Variants of a nanobody against a Flavobacteriaceae lipocalin-like domain-containing protein

The target was a lipocalin-like domain-containing protein from Flavobacteriaceae: MKTRNFLYVLALSFGLFAATSCSNDDNDGETIVPIQGKYSLSKTGTIVNGQEVLIDAAENQSGCSKDYLELKLSNVAIIGDYGAGCTLTEATGTYVRSHNDLTITINNASTTSDIMNLTNKELKLKDKTTGEITVYTR

The starting nanobody, numbered sequentially along its chain, was: ELQLVESGGGLVQAGGSLTVSCAASGRSISRDTLGWSRQAPGKERELVAVILSGGFTRYADTVKGRFTISRDNAKNTLYLQMNSLKPEDTAMYYCAARGRLGSPVDYWGQGTQVTVSG

All structures and effects on binding described here were computed, not measured.

The first mutant carried L52S in CDR2, where leucine lay against target T46 and E132. It ranked worse than the starting design, which remained the template. No reliable pose emerged, and serine was probably too small to fill the leucine's space.

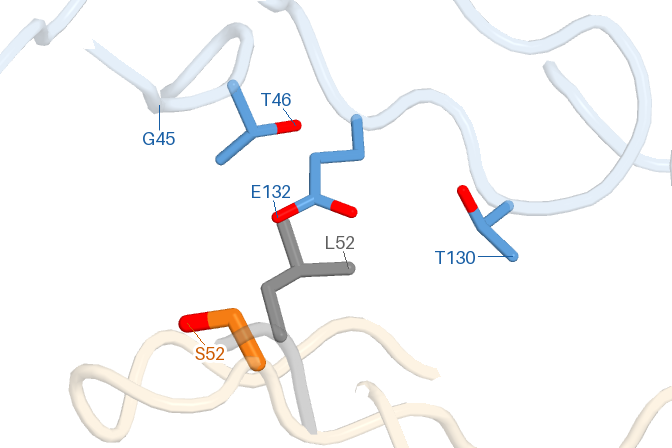
L52S is overlaid on the earlier pose near target T46 and E132, with the old side chain gray, the new one orange and target residues blue. These views use one predicted model apiece and draw its polar contacts as dashes; some don't hold up in repeat predictions, and the text doesn't count them.

In CDR3, S103H replaced a serine that grazed target I79, I106 and T111. The ranking hardly moved, and the template was kept. Histidine rested on target I79 in a shifted pose, a contact that apparently added little.

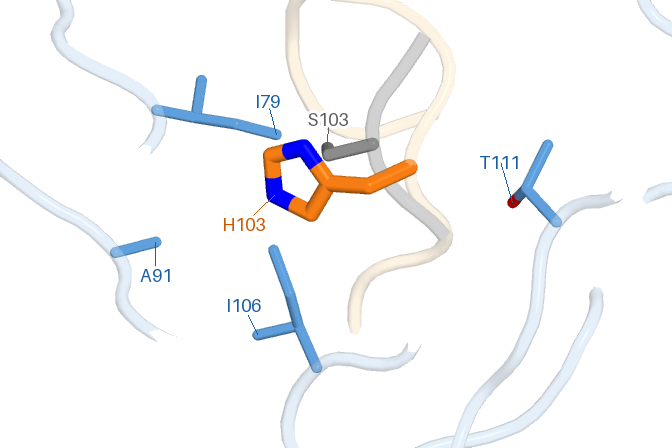
S103H is shown with target I79, I106 and T111.

The replacement G102N added a side chain to a CDR3 glycine that only brushed target T111. The modelled interface improved, and this mutant became the template. In an altered pose, N102 hydrogen-bonded to target E132 and, through its backbone, to target T111. These bonds may have outweighed the loss of a salt bridge between binder R100 and target D67.

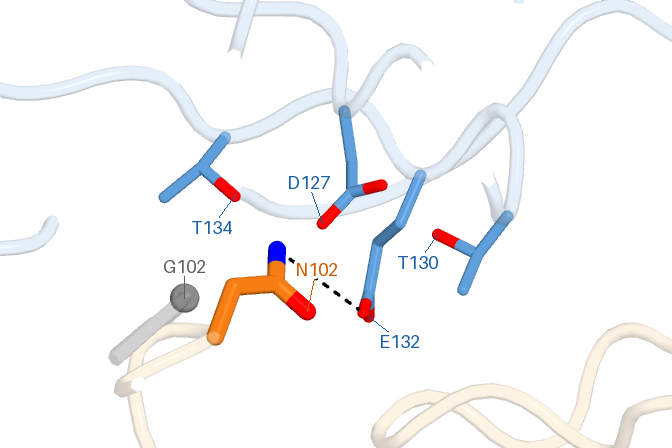
G102N appears beside target D127, E132 and T134.

P104S removed a CDR3 proline nestled against target I104, T105, I106, A109, S110 and T111. The mutant underperformed in silico. Serine made no lasting contact, the pose moved, and binder S53 lost its backbone hydrogen bond to target E132. The compact nonpolar ring probably suited this partly hydrophobic patch better than a hydroxyl did.

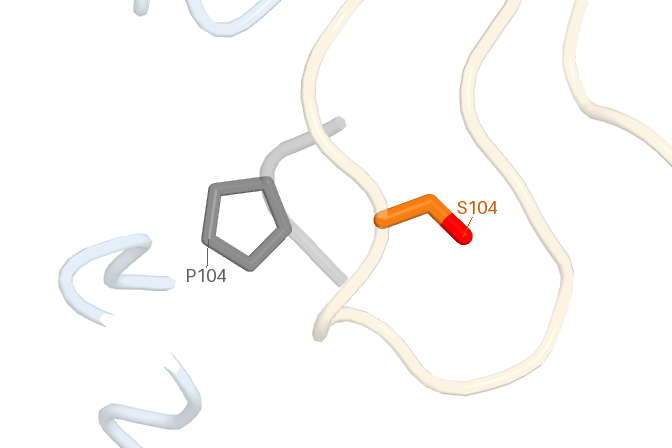
P104S is shown with the old binder overlaid on the new pose and no target residue near enough to draw.

R58N shortened a CDR2 arginine that hydrogen-bonded to the backbone of target T130 and leaned on G131. The mutant ranked level with the template and was not adopted. Asparagine kept the T130 bond and added one to target T46, while the pose shifted and binder N102 lost its bond to target T111. The gains and losses seemed to cancel.

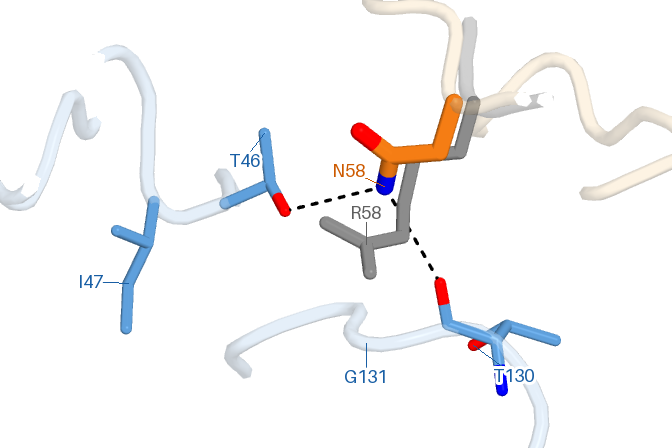
R58N is drawn with target T46, T130 and G131.

R58T put threonine in place of the same arginine, beside target T130 and G131. This replacement was predicted to destabilize the complex greatly, and it gave no dependable pose. Since asparagine had been tolerated, lost charge was an unlikely cause; the short, β-branched threonine may have failed to reach the target backbone.

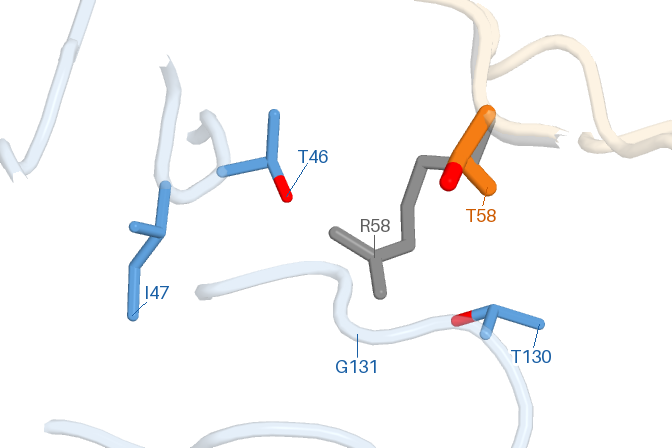
R58T is superimposed on the earlier pose near target T46, T130 and G131.

L52N exchanged the leucine lying on target T46 and E132 for a polar residue of similar size. The mutant ranked far worse and could not be placed with confidence. Together with L52S, this suggested that the position needed a nonpolar surface and that size alone was insufficient.

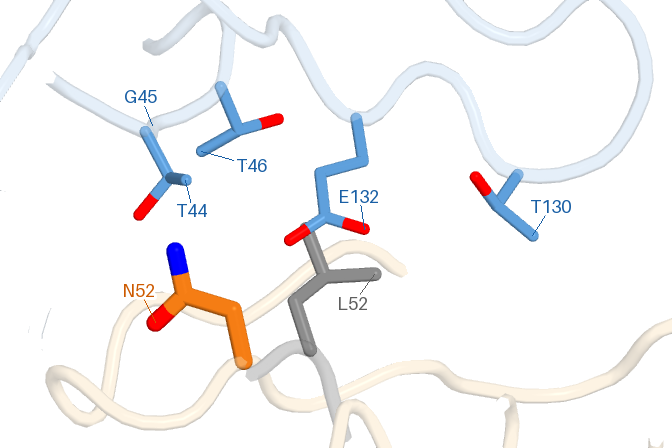
L52N is shown among target T44, T46 and E132.

With N102T, threonine replaced the asparagine bonded to target T111 and E132. The modelled interface deteriorated, and the pose was left uncertain. A hydroxyl held close to the backbone probably could not reproduce the reach of the amide.

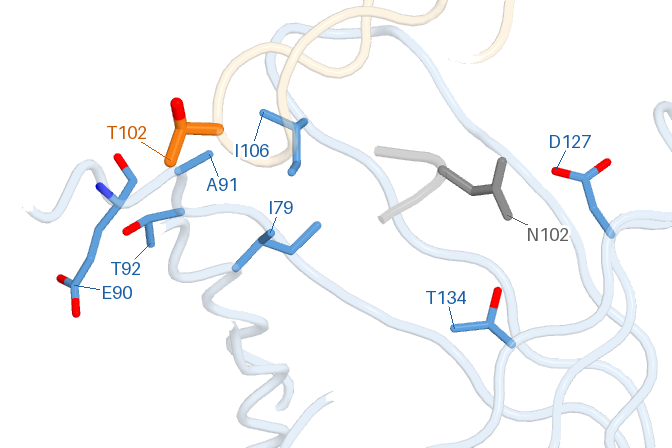
N102T is overlaid on the earlier pose near target I79, I106, D127 and T134.

R58Y introduced an aromatic ring where arginine met target T130 and G131. It underperformed by a wide margin in silico, with no convincing pose. The rigid ring may have fitted poorly at a site that accepted either flexible arginine or a small amide.

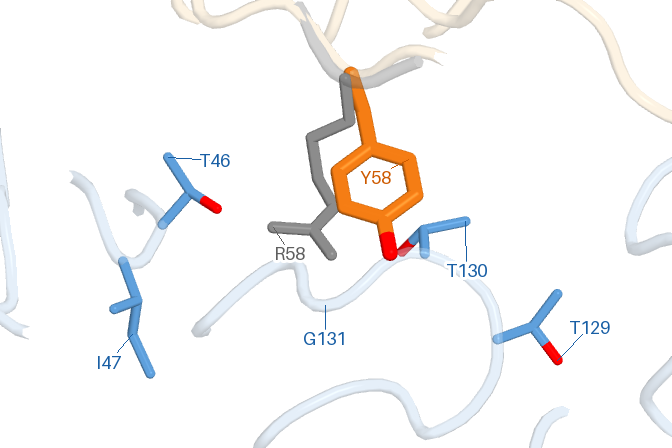
R58Y appears with target T46, T129, T130 and G131.

F56R replaced a CDR2 phenylalanine that covered target G45, T46, V53 and I55. The mutant ranked worse, and its placement on the target was unresolved. This largely nonpolar strand surface, left open by the glycine, presumably suited a flat ring better than a charged chain.

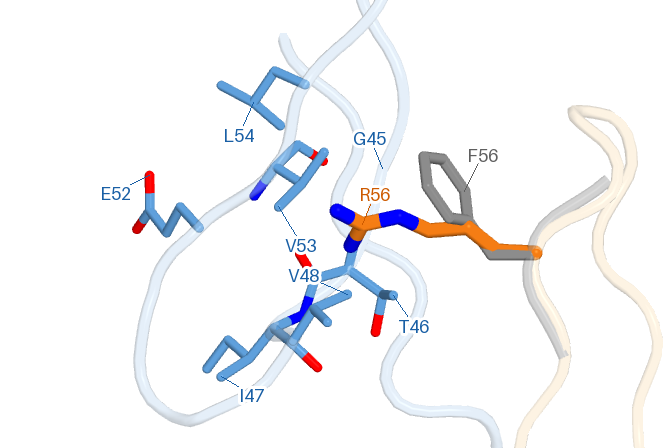
F56R is laid over the earlier pose beside target G45, T46, V48 and V53.

At the base of CDR3, A96G removed a methyl group that touched target F6. The ranking was essentially unchanged, so alanine stayed. Glycine had no persistent contact, and the pose shifted with apparently offsetting effects. Among them, binder S53 and L101 gained hydrogen bonds to target T44 and Y136 respectively, while binder F56 left target I55 and binder N102 lost its bond to target T111.

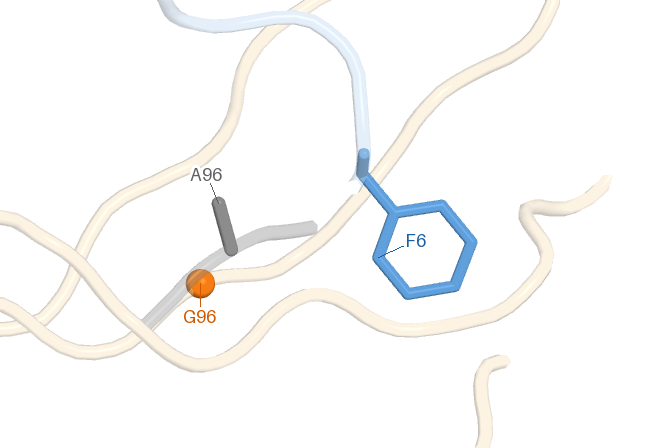
A96G is shown next to target F6.

P104Q placed a longer polar side chain where proline sat on target I104 to I106 and A109 to T111. The replacement was predicted to destabilize the complex. Glutamine merely skimmed target I106 in a shifted pose, and binder S53 again lost its backbone bond to target E132. As with serine, the likely cost was the close fit of the ring.

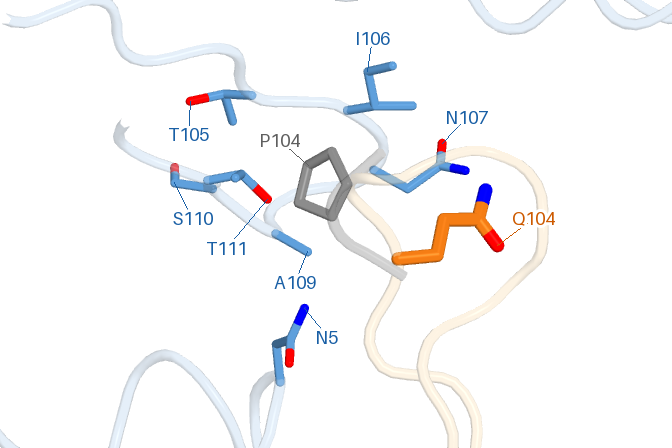
P104Q is drawn with target T105, I106, A109 and T111.

In CDR1, R31K changed an arginine that hydrogen-bonded to the backbone of target A58. The mutant performed about as well as the template in silico and was set aside. Lysine lay along target E59 and bonded to Q61, while the shifted pose cost binder N102 its bond to target T111. Either long basic residue seemed able to find partners on this target loop.

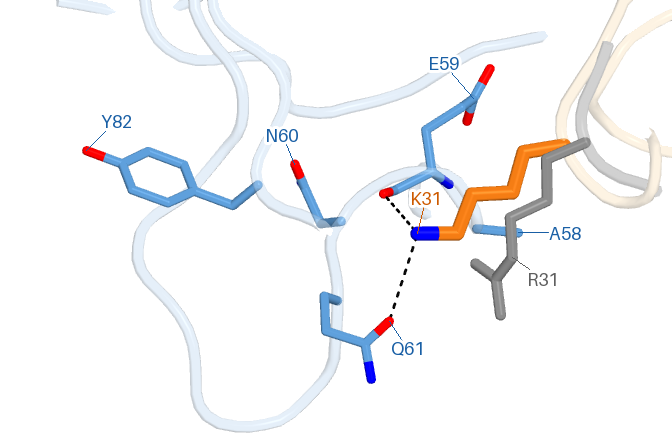
R31K appears beside target A58, E59 and Q61.

N102A trimmed the asparagine that bonded to target T111 and E132 down to a methyl side chain. The mutant ranked worse. Alanine only brushed target N107, and as the pose moved, binder P104 came away from target T105 and I106. With glycine and threonine also ranking below asparagine, the amide appeared to help hold CDR3 in position.

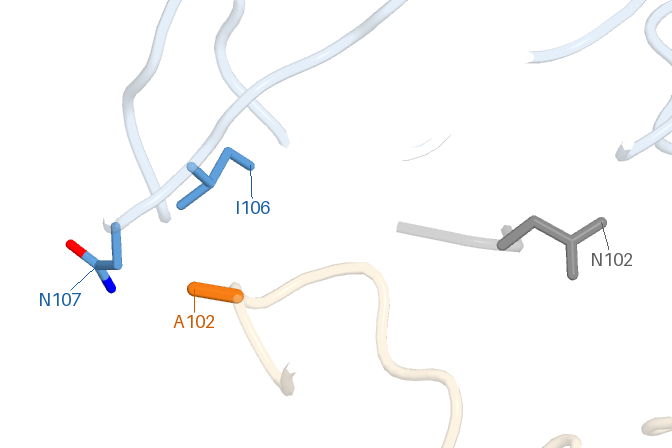
N102A is shown near target I106 and N107, with the old binder overlaid on the new pose.

D106Q neutralized a CDR3 aspartate that lightly touched target R4 and N5. The mutant outperformed the template in silico and took its place, now carrying G102N/D106Q. Glutamine itself held no steady contact, but the pose changed. Framework residue L47 of the binder met target T129, the backbone of binder L101 bonded to target Y136, and binder N102 traded its bond to target T111 for one to S113. The benefit was probably indirect, as the contacts at position 106 did not explain it.

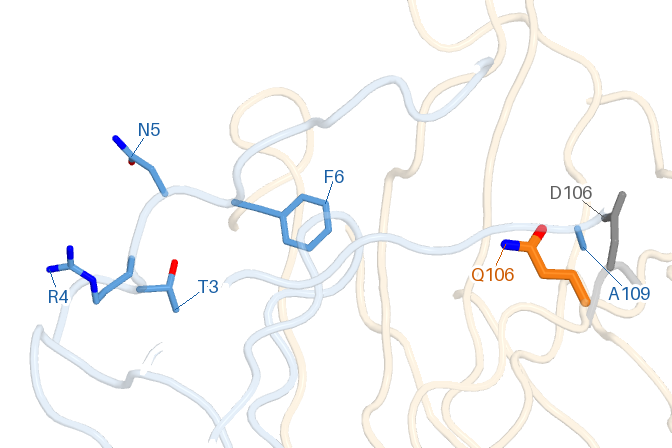
D106Q is drawn with target R4, N5 and A109.

R58N was tried on this template, in which the arginine hydrogen-bonded to target T46. The modelled interface neither improved nor deteriorated appreciably, and arginine was retained. Asparagine bonded to the backbone of target T130 instead, apparently an even exchange.

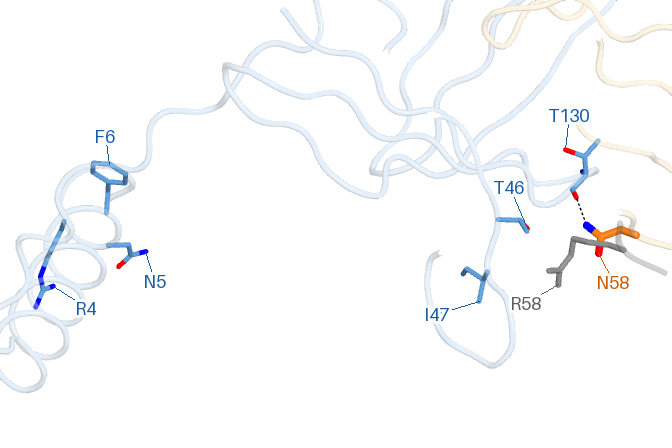
R58N is shown with target T46, I47 and T130.

S103F put a large ring in place of the serine that grazed target I79, I106 and T111. The mutant ranked worse. Phenylalanine did pack against target I79, I104 and I106, and in the shifted pose binder R31 gained contacts with target E59 and D81. However, binder L101 lost target L41 and Y136, and binder N102 lost target S113. A ring larger and more hydrophobic than the tolerated histidine may have drawn its neighbours out of place.

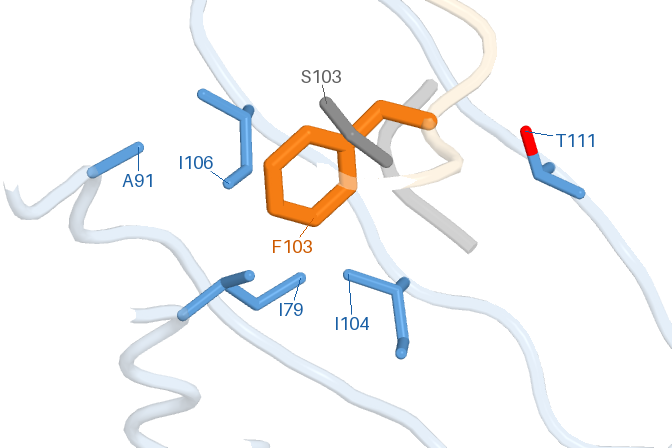
S103F appears among target I79, I104 and I106.

L101P replaced a CDR3 leucine that lay against target L41, D67 and I79 and bonded through its backbone to Y136. The replacement was predicted to stabilize the complex greatly and was carried forward. Proline rested on target E59 and T134, binder N102 gained packing and a hydrogen bond with target T134, and binder Q106 bonded to the backbone of target I106. Binder P104 and V105 gave up some packing. By restricting the backbone, proline may have favored a loop shape that presented N102 and Q106 to the target.

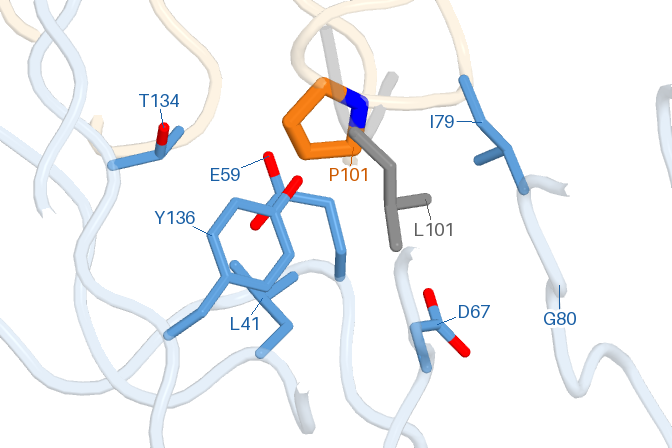
L101P is shown with target L41, E59, T134 and Y136.

The best design overall, L101P/G102N/D106Q, ranked far better than the start and had a confidently predicted interface: ELQLVESGGGLVQAGGSLTVSCAASGRSISRDTLGWSRQAPGKERELVAVILSGGFTRYADTVKGRFTISRDNAKNTLYLQMNSLKPEDTAMYYCAARGRPNSPVQYWGQGTQVTVSG

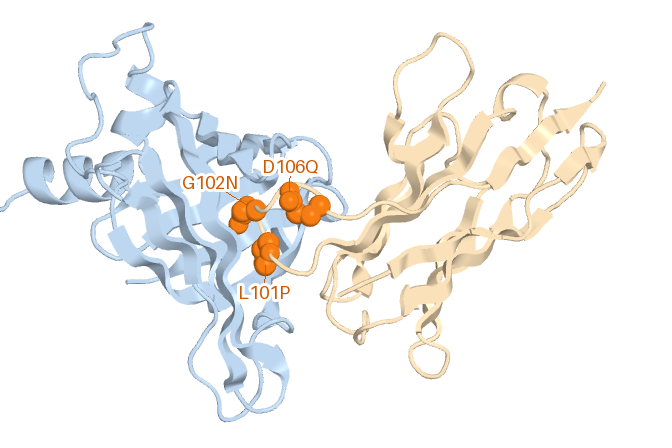
The final complex is shown with the target pale blue, the binder pale orange and the side chains of L101P/G102N/D106Q as orange spheres.

Against this target, the predictions favored nonpolar packing from CDR2, with leucine at binder position 52 on target T46 and E132, and phenylalanine at 56 over target G45, T46, V48 and V53. Position 58 accepted arginine or asparagine as a hydrogen-bond donor near target T46 and T130, and position 31 in CDR1 accepted arginine or lysine. Binder T33 and S53 bonded to target E132, binder R98 paired with target D127, and binder R100 lay across target I79, D81 and A91, although none of these positions was varied.

In CDR3, the predictions favored proline at 101, asparagine at 102 bonding to target T134 and Y136, proline at 104 against target I106 and A109 to T111, and glutamine over aspartate at 106. They disfavored serine or asparagine at 52, arginine at 56, threonine or tyrosine at 58, shorter residues at 102, polar replacements at 104, and phenylalanine at 103, where added packing came with lost contacts elsewhere in the loop.